Designing an antibody Fv against a TrfB repressor domain

The target was a TrfB transcriptional repressor protein domain-containing protein from Burkholderiaceae: MKKILLAPEQFDVLVAKTRLKPKGIELARAALVDGRGYTEVANEHGLHRRDVYQAANIVMRQLTPEDASATEVHTYSGSAEMFEKIEAIISTYNGQRLA

The starting Fv, numbered sequentially along each chain, was: VH: EVKLEESGGGLVQPGRSMKLSCVASGFSLNFAAMNWVRQSPEKGLEWIAQIVGPGSYIETYYSDSVKGRFTISRDDSKSSVYLQMKNLRSEDMGIYYCTWEKDHISNWGQGTSVTVSS VL: DVVMTQTPLSLPVSLGDQASISCRSSQSLLNIFGYNELHWYLQKPGQSPKLLIHRASNRASGVPDRFSGSGSGTDFTLKISRVEAEDLGVYFCSQSYSDPLTFGGGTKLELK

Computed backbone of the complex, before any changes:
């Protein structure tokens, strides 16, 4: 499974719109910025994974089209190897394959 | 109103495969924690699998009794959750419920019956 | 796994009676936030389970106030102050404190 991580600045903007308390912010950051698994984070804190993914969901619900930043579409031709590398990068930046 | 409707159950021979479906409405699967729970006379209610997470952060979890044989998945465009069951055994018999979990399991579908018989 | 033990297994009542159902867990369900991760469900004949009480004492939406939950740690109780015909069925407790989620064996509330 590929995760698309939030940049720290993006996370900070979104979390400010929530009523999460410091522990919840810590859990959400671990999942959404640091890319850690829900169970891994939960075990460190003596919690159930539910507490982690609920905190992450609260942050992710704040995403709007404006917060996702302006979207551009570009078209390229190239080798299969080039596109394999491009798709690896796209997963890091919350991009989508349209075709 | 939250609605969950399971389908795909029936009679299946031991060792064979079956795929259950659950159509959800009244909430977005994108932010949902969804479970499969089965009920049998011998073991009662038994949690089977969970799929959770927003979009690109999907994670799946399984009970030890089904790990390696069952796969939970979802298709957000169809508002559907699936349970692919492989190598079915007699102990897998029961009614399978699709459930929605916010902080706890709050909504259950009507269930779909799975009978494993030779 | 956390074992959930319900008593009694069967509870015969007359309509209007008070009913009390016990649920005991093999370990504490009280988490670091001060919540007991113990929930109650009712399964009426031919139906799927329906949430009654979450986190020991909180009634789900639409659940009449004749249902109340109490307890903490390992010992929990569901009470029905005046049993009505629509309350008949099997009551289950469950814990969501640790994986796997586990359920009690059920208590059948039935007419004498």
């Amino acid at each position: 499974m590929k995760k698309i991580l939030l940049a720290p600045e993006q996370f900070d903007v979104l979390v400010a719109k929530t009523r999460l308390k410091p522990k919840g912010i810590e859990l959400a950051r671990a999942a959404l910025v640091d890319g850690r698994g829900y169970t891994e984070v939960a075990n460190e804190h003596g919690l159930h994974r539910r507490d982690v993914y609920q905190a992450a969901n609260i942050v992710m619900r704040q995403l709007t089209p404006e917060d996702a930043s302006a979207t551009e579409v570009h078209t390229y031709s190239g080798s299969a190897e080039m596109f394999e590398k491009i798709e690896a990068i796209i997963s890091t930046y919350n991009g989508q394959r349209l075709a | 109103e939250v609605k969950l409707e399971e389908s795909g159950g029936g009679l299946v021979q031991p060792g064979r495969s079956m795929k259950l479906s659950c159509v959800a409405s009244g909430f977005s699967l994108n932010f949902a924690a969804m479970n499969w729970v089965r009920q049998s006379p011998e073991k009662g209610l038994e949690w089977i699998a969970q799929i959770v997470g927003p979009g690109s952060y999907i994670e799946t979890y399984y009970s030890d009794s089904v790990k390696g044989r069952f796969t939970i998945s979802r298709d957000d465009s169809k508002s559907s959750v699936y349970l692919q069951m492989k190598n079915l055994r007699s102990e897998d018999m029961g009614i399978y419920y699709c459930t929605w979990e916010k902080d706890h399991i709050s909504n259950w579908g009507q269930g779909t019956s799975v009978t494993v018989s030779s | 796994d956390v074992v959930m033990t319900q008593t009694p297994l069967s509870l015969p009542v007359s309509l209007g009676d008070q009913a009390s159902i016990s649920c005991r867990s093999s370990q504490s369900l009280l988490n670091i936030f001060g919540y007991n991760e113990l929930h109650w469900y009712l399964q009426k004949p031919g139906q799927s389970p329906k949430l009654l009480i979450h986190r020991a004492s909180n009634r789900a939406s639409g659940v009449p106030d004749r249902f109340s939950g109490s307890g903490s740690g390992t010992d929990f109780t569901l009470k029905i102050s005046r049993v009505e015909a629509e309350d008949l069925g099997v009551y289950f407790c469950s814990q969501s404190y640790s994986d796997p989620l586990t359920f009690g064996g059920g208590t059948k509330l039935e007419l004498k």

All structures and effects on binding below came from a prediction model, not from laboratory tests.

In round 1, H:P54->I/L:S96->E probably left the binder holding the target far more tightly (H: and L: mark heavy and light chains; unprefixed residues are the target's). H:I54, in CDR-H2, packed against M60 as proline had, while L:E96, in CDR-L3, only grazed R50, losing serine's backbone hydrogen bond. The pose shifted: H:F31 left N57 and R61, H:D103 formed a salt bridge with R61, and L:I32 and L:F33 reached D51 and Q54. The new seating may explain the gain, though neither substitution was tested alone. This design became the template.

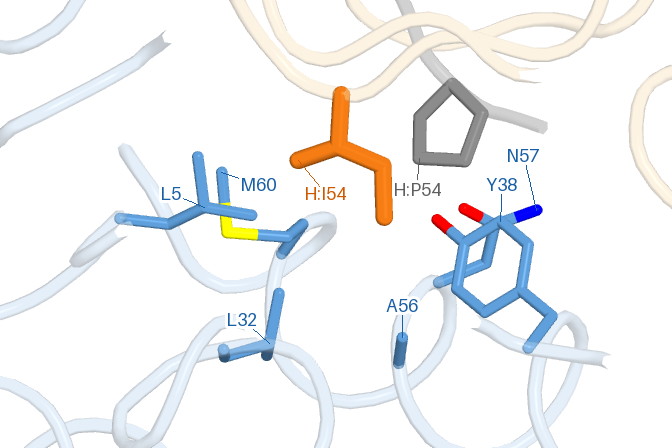
H:P54->I near Y38, N57 and M60, with the old side chain gray, the new one orange and target residues blue. Each close-up shows one of several predicted models, with close polar atoms joined by dashes; a bond that most other predictions lack is treated as absent in the text.

With H:S56->T in round 2, binding was likely to be poorer. This CDR-H2 serine had no steady contact, and threonine merely brushed K3. The loss may have been indirect, since L:F33 and L:E37 both let go of Q54. The template stayed.

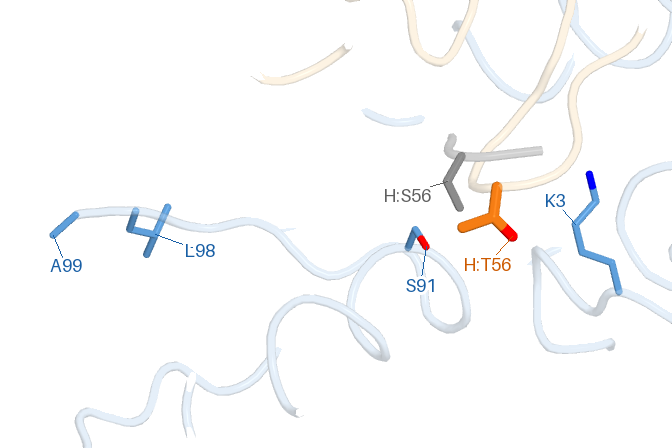
H:S56->T with the target's K3.

Under round 3's L:D99->R, the predicted interaction was strongly disfavored. The CDR-L3 aspartate had formed salt bridges with R49 and R50, and the variant found no reliable pose. A positive charge facing two arginines presumably turned attraction into repulsion. It was dropped.

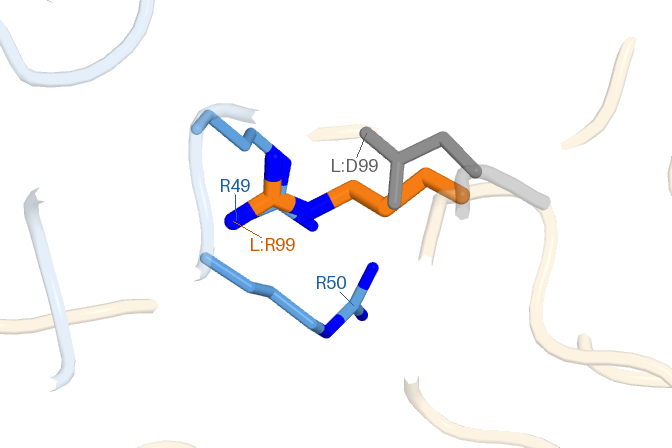
L:D99->R laid onto the earlier pose, beside R49 and R50.

Round 4 paired H:V52->D/H:K102->L, and the prediction was favorable. H:D52 lay against Y38 as valine had. In CDR-H3, lysine had rested against the like-charged R61, whereas leucine's backbone hydrogen-bonded to Y53 and N57. H:E59 also gained hydrogen bonds to T39, though L:D99 lost its bridge to R50. The added hydrogen bonds may have driven the gain, and both substitutions entered the template.

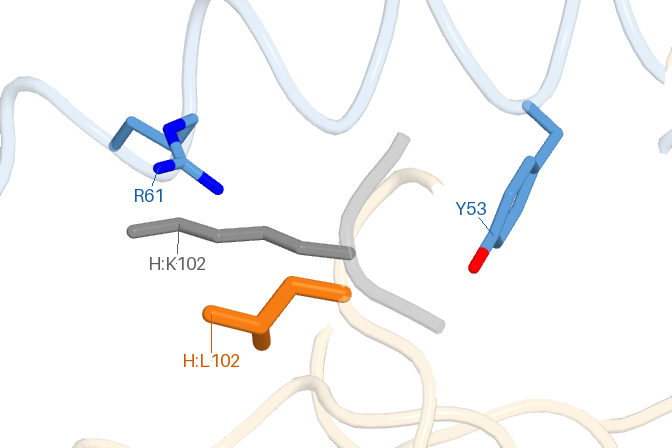
H:K102->L beside Y53 and R61.

Round 5 altered the binder by H:D103->Q/L:I32->K, and its modelled grip loosened greatly. H:D103 had held R61 by a salt bridge and Q54 through its backbone, while L:I32, in CDR-L1, had packed against L47 and D51. No dependable pose remained. Removing the charge pair or putting lysine against a greasy leucine could each have been responsible. Neither was kept.

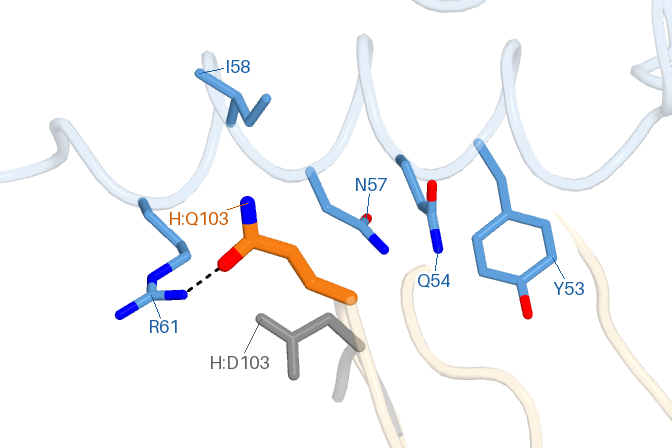
H:D103->Q near Q54, N57 and R61.

Round 6 brought H:F31->I/H:G55->Y, which scarcely changed predicted binding. In CDR-H1, isoleucine gave up phenylalanine's packing on M60 and L63. Tyrosine covered those residues and I4, where glycine had only skimmed I4 and L32. One ring apparently stood in for another, and the template remained.

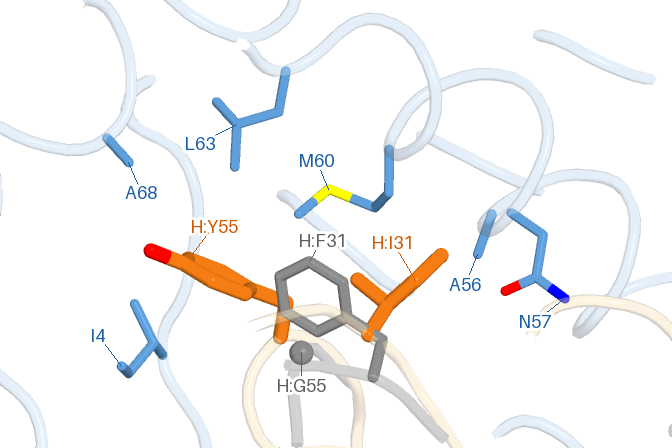
H:G55->Y and H:F31->I near I4, M60 and L63.

In round 7, H:N30->H/H:L102->D probably weakened binding. Histidine in CDR-H1 added only a glancing contact with A68, and aspartate lost leucine's backbone bonds to Y53 and N57. L:Y97 also left D51. These losses seemed to outweigh a new L:E96 salt bridge with R50, and the pair was discarded.

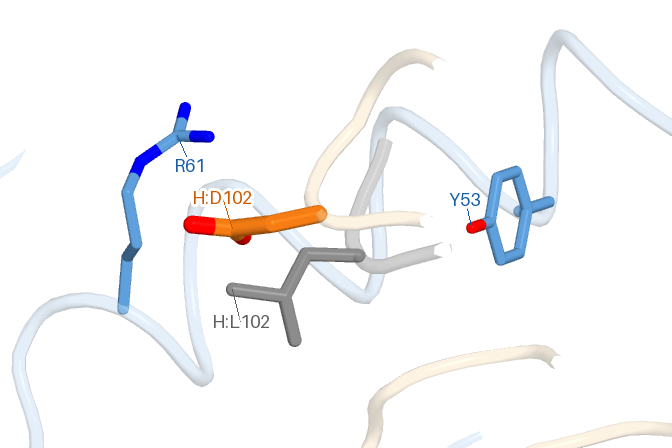
H:L102->D beside Y53 and R61.

With H:Q50->H/H:L102->M in round 8, poorer binding was expected. Methionine preserved the backbone bonds, but the CDR-H2 histidine lost glutamine's hydrogen bond to R49, making it the likelier cause. Again L:E96 bridged to R50 while L:Y97 released D51. The template was unchanged.

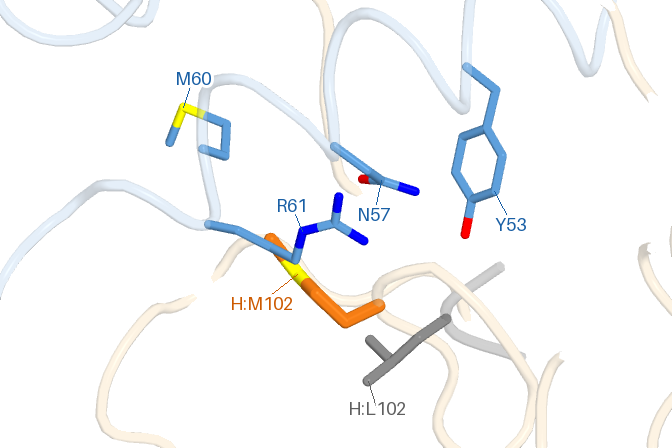
H:L102->M near Y53, N57 and R61.

Under round 9's L:F33->N, the modelled interaction was heavily disfavored. The CDR-L1 phenylalanine had packed against L20, D51, Q54, A55 and I58. Asparagine kept only I58 and hydrogen-bonded to the backbone of D51, and L:Y97 again lost D51. A small polar group apparently could not replace a broad nonpolar ring, so phenylalanine stayed.

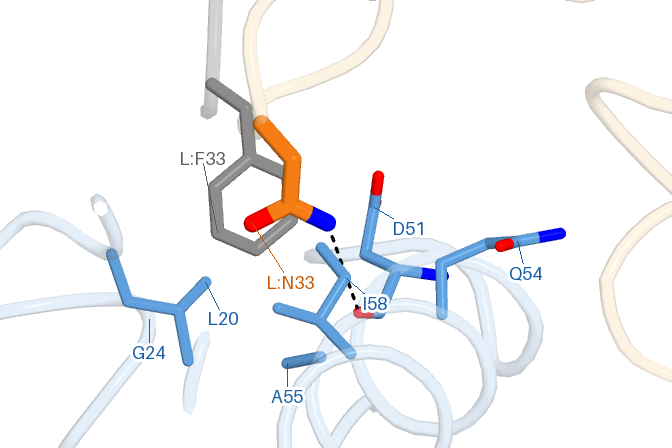
L:F33->N among L20, D51, Q54, A55 and I58.

Round 10 combined H:S56->N/H:L102->M, with essentially no predicted effect. Asparagine packed on I4, which serine had only grazed, and methionine retained the bonds to Y53 and N57. H:Y57 reached M1, while H:E59 lost its bond to the T39 backbone. These small trades seemed to cancel, and neither substitution was adopted.

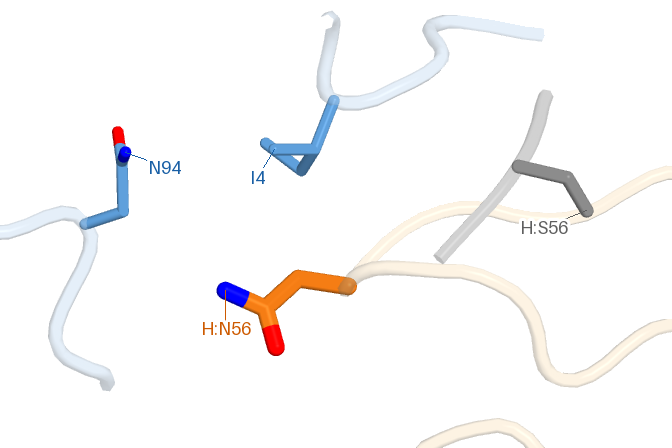
H:S56->N near I4, with the old binder laid onto the new pose.

Round 11 changed the binder by L:E37->T/L:Y97->S, loosening its predicted grip. The CDR-L1 glutamate had hardly met Q54, and threonine made no steady contact. The CDR-L3 tyrosine had packed on H48 and D51 and hydrogen-bonded to D51, whereas serine only brushed H48 and R50. Losing the ring's reach was the more plausible cause. The template stayed.

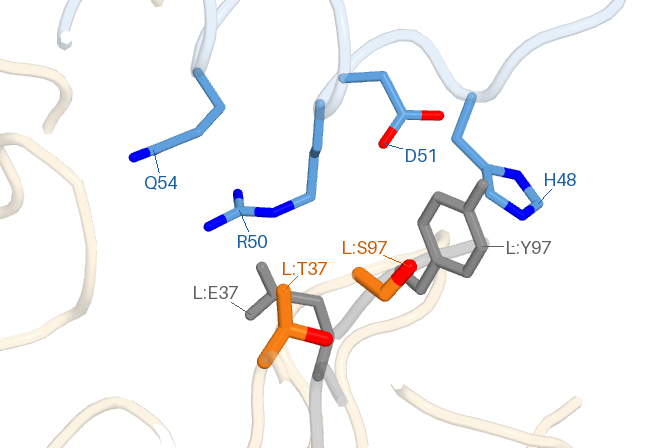
L:Y97->S and L:E37->T near H48, R50, D51 and Q54.

Round 12 tried H:L102->R, which helped predicted binding. Arginine kept the backbone bonds to Y53 and N57 and added packing against R61. Although both are positive, arginines can lie together through their long chains and flat guanidinium groups, which may explain the gain. It also suggested that lysine's charge had not been the main limitation here. This design became the template.

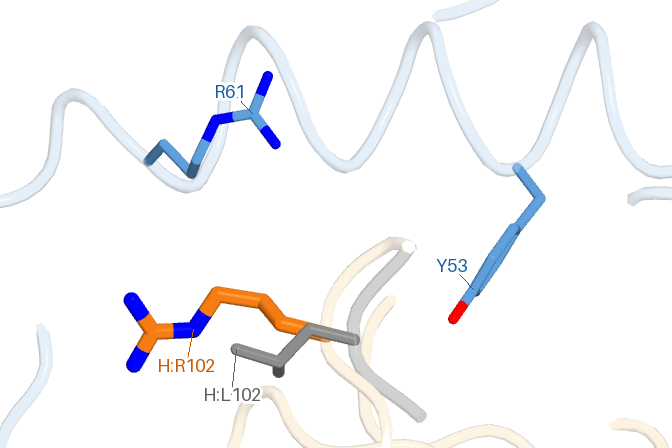
H:L102->R beside Y53 and R61.

In round 13, H:N30->G/H:I54->F probably left binding about as tight. Position 30 made no steady contact either way. Phenylalanine extended the packing from M60 to L32, A56 and N57, but lost the backbone bond that isoleucine by now made to Y38. The exchange appeared even, and the template remained.

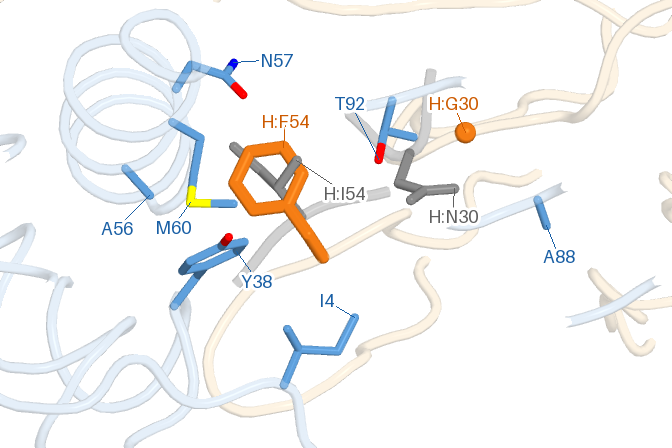
H:I54->F and H:N30->G, with Y38, A56, N57 and M60.

With L:E96->Q/L:L101->D in round 14, binding was likely to be poorer. In CDR-L3, glutamine lost the backbone bond that L:E96 had made to R50, and aspartate exchanged leucine's packing on R50 for a salt bridge. The pose shifted, breaking the contacts of H:A33 with Y53, H:D52 with Y38 and H:E59 with the T39 side chain. The new charge pair apparently did not repay this, and both were dropped.

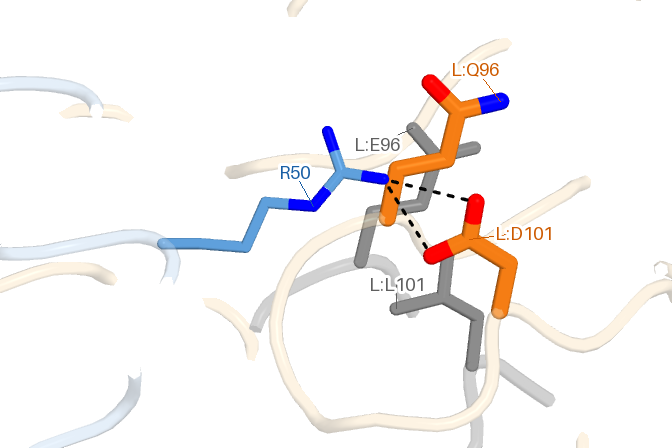
L:L101->D and L:E96->Q around R50.

Under round 15's H:Y57->R, the predicted interaction was about the same. Arginine packed against G37, as the CDR-H2 tyrosine had, and added a salt bridge with E40. Exposed salt bridges often gain little over contact with water, which may apply here. Tyrosine stayed.

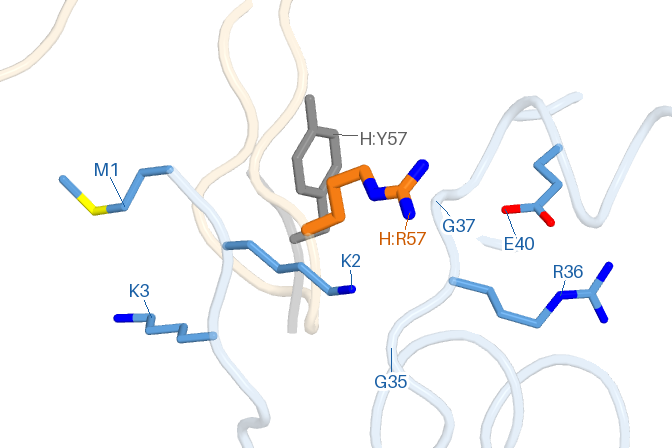
H:Y57->R near G37 and E40.

Round 16 paired H:I54->M/H:I58->S, with no clear predicted effect. Methionine kept M60 but lost the backbone bond to Y38, and serine gave up isoleucine's packing on M1. These CDR-H2 contacts seemed dispensable, and the template stood.

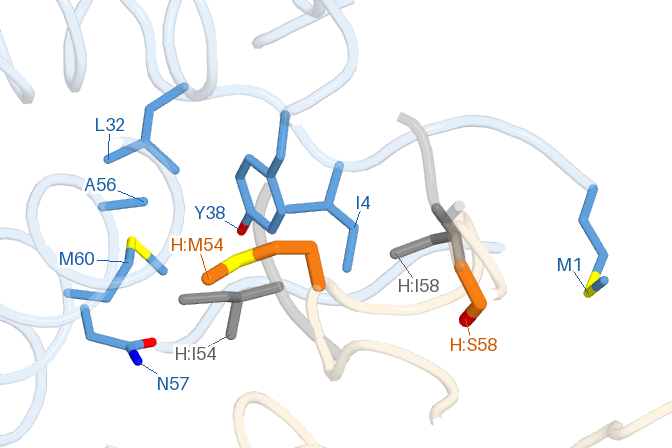
H:I54->M and H:I58->S near M1, Y38 and M60.

The best design came from round 12. It carried H:V52->D/H:P54->I/H:K102->R/L:S96->E and was predicted to bind far better than the start: VH: EVKLEESGGGLVQPGRSMKLSCVASGFSLNFAAMNWVRQSPEKGLEWIAQIDGIGSYIETYYSDSVKGRFTISRDDSKSSVYLQMKNLRSEDMGIYYCTWERDHISNWGQGTSVTVSS VL: DVVMTQTPLSLPVSLGDQASISCRSSQSLLNIFGYNELHWYLQKPGQSPKLLIHRASNRASGVPDRFSGSGSGTDFTLKISRVEAEDLGVYFCSQEYSDPLTFGGGTKLELK

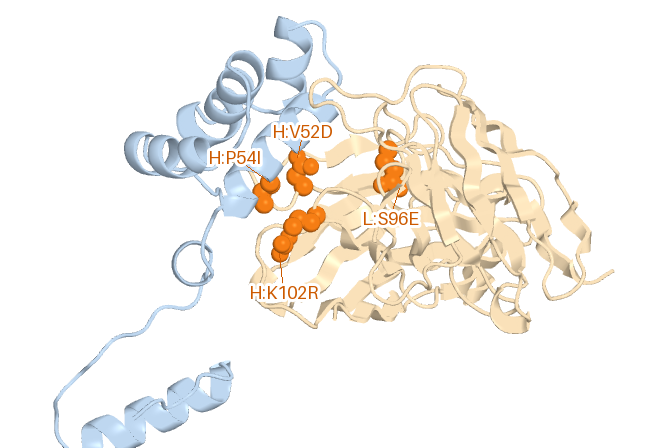
The final complex, with the target pale blue, the binder pale orange and the changed side chains as orange spheres.

The predictions favored an acid at L:99 facing R49 and a large nonpolar ring at L:33 over L20, A55 and I58, the two positions where single substitutions cost most. At H:102 they favored arginine, packed against R61 with its backbone bonded to Y53 and N57. Paired substitutions supported, less directly, aspartate at H:103 for R61, isoleucine at L:32 for L47, glutamine at H:50 for R49 and tyrosine at L:97 for H48 and D51. H:E101 against R50 and Y53, and H:E59 against Y38 and T39, also contributed contacts but were never varied.

There was latitude at H:54, where isoleucine, phenylalanine and methionine all covered M60, and at H:57. The predictions argued against a positive charge at L:99, small polar replacements for the light-chain rings, threonine at H:56 and probably aspartate at H:102. Extra salt bridges to R50 appeared in several weaker designs, so the predictions favored preserving the existing packing and hydrogen bonds over adding charge pairs at their expense.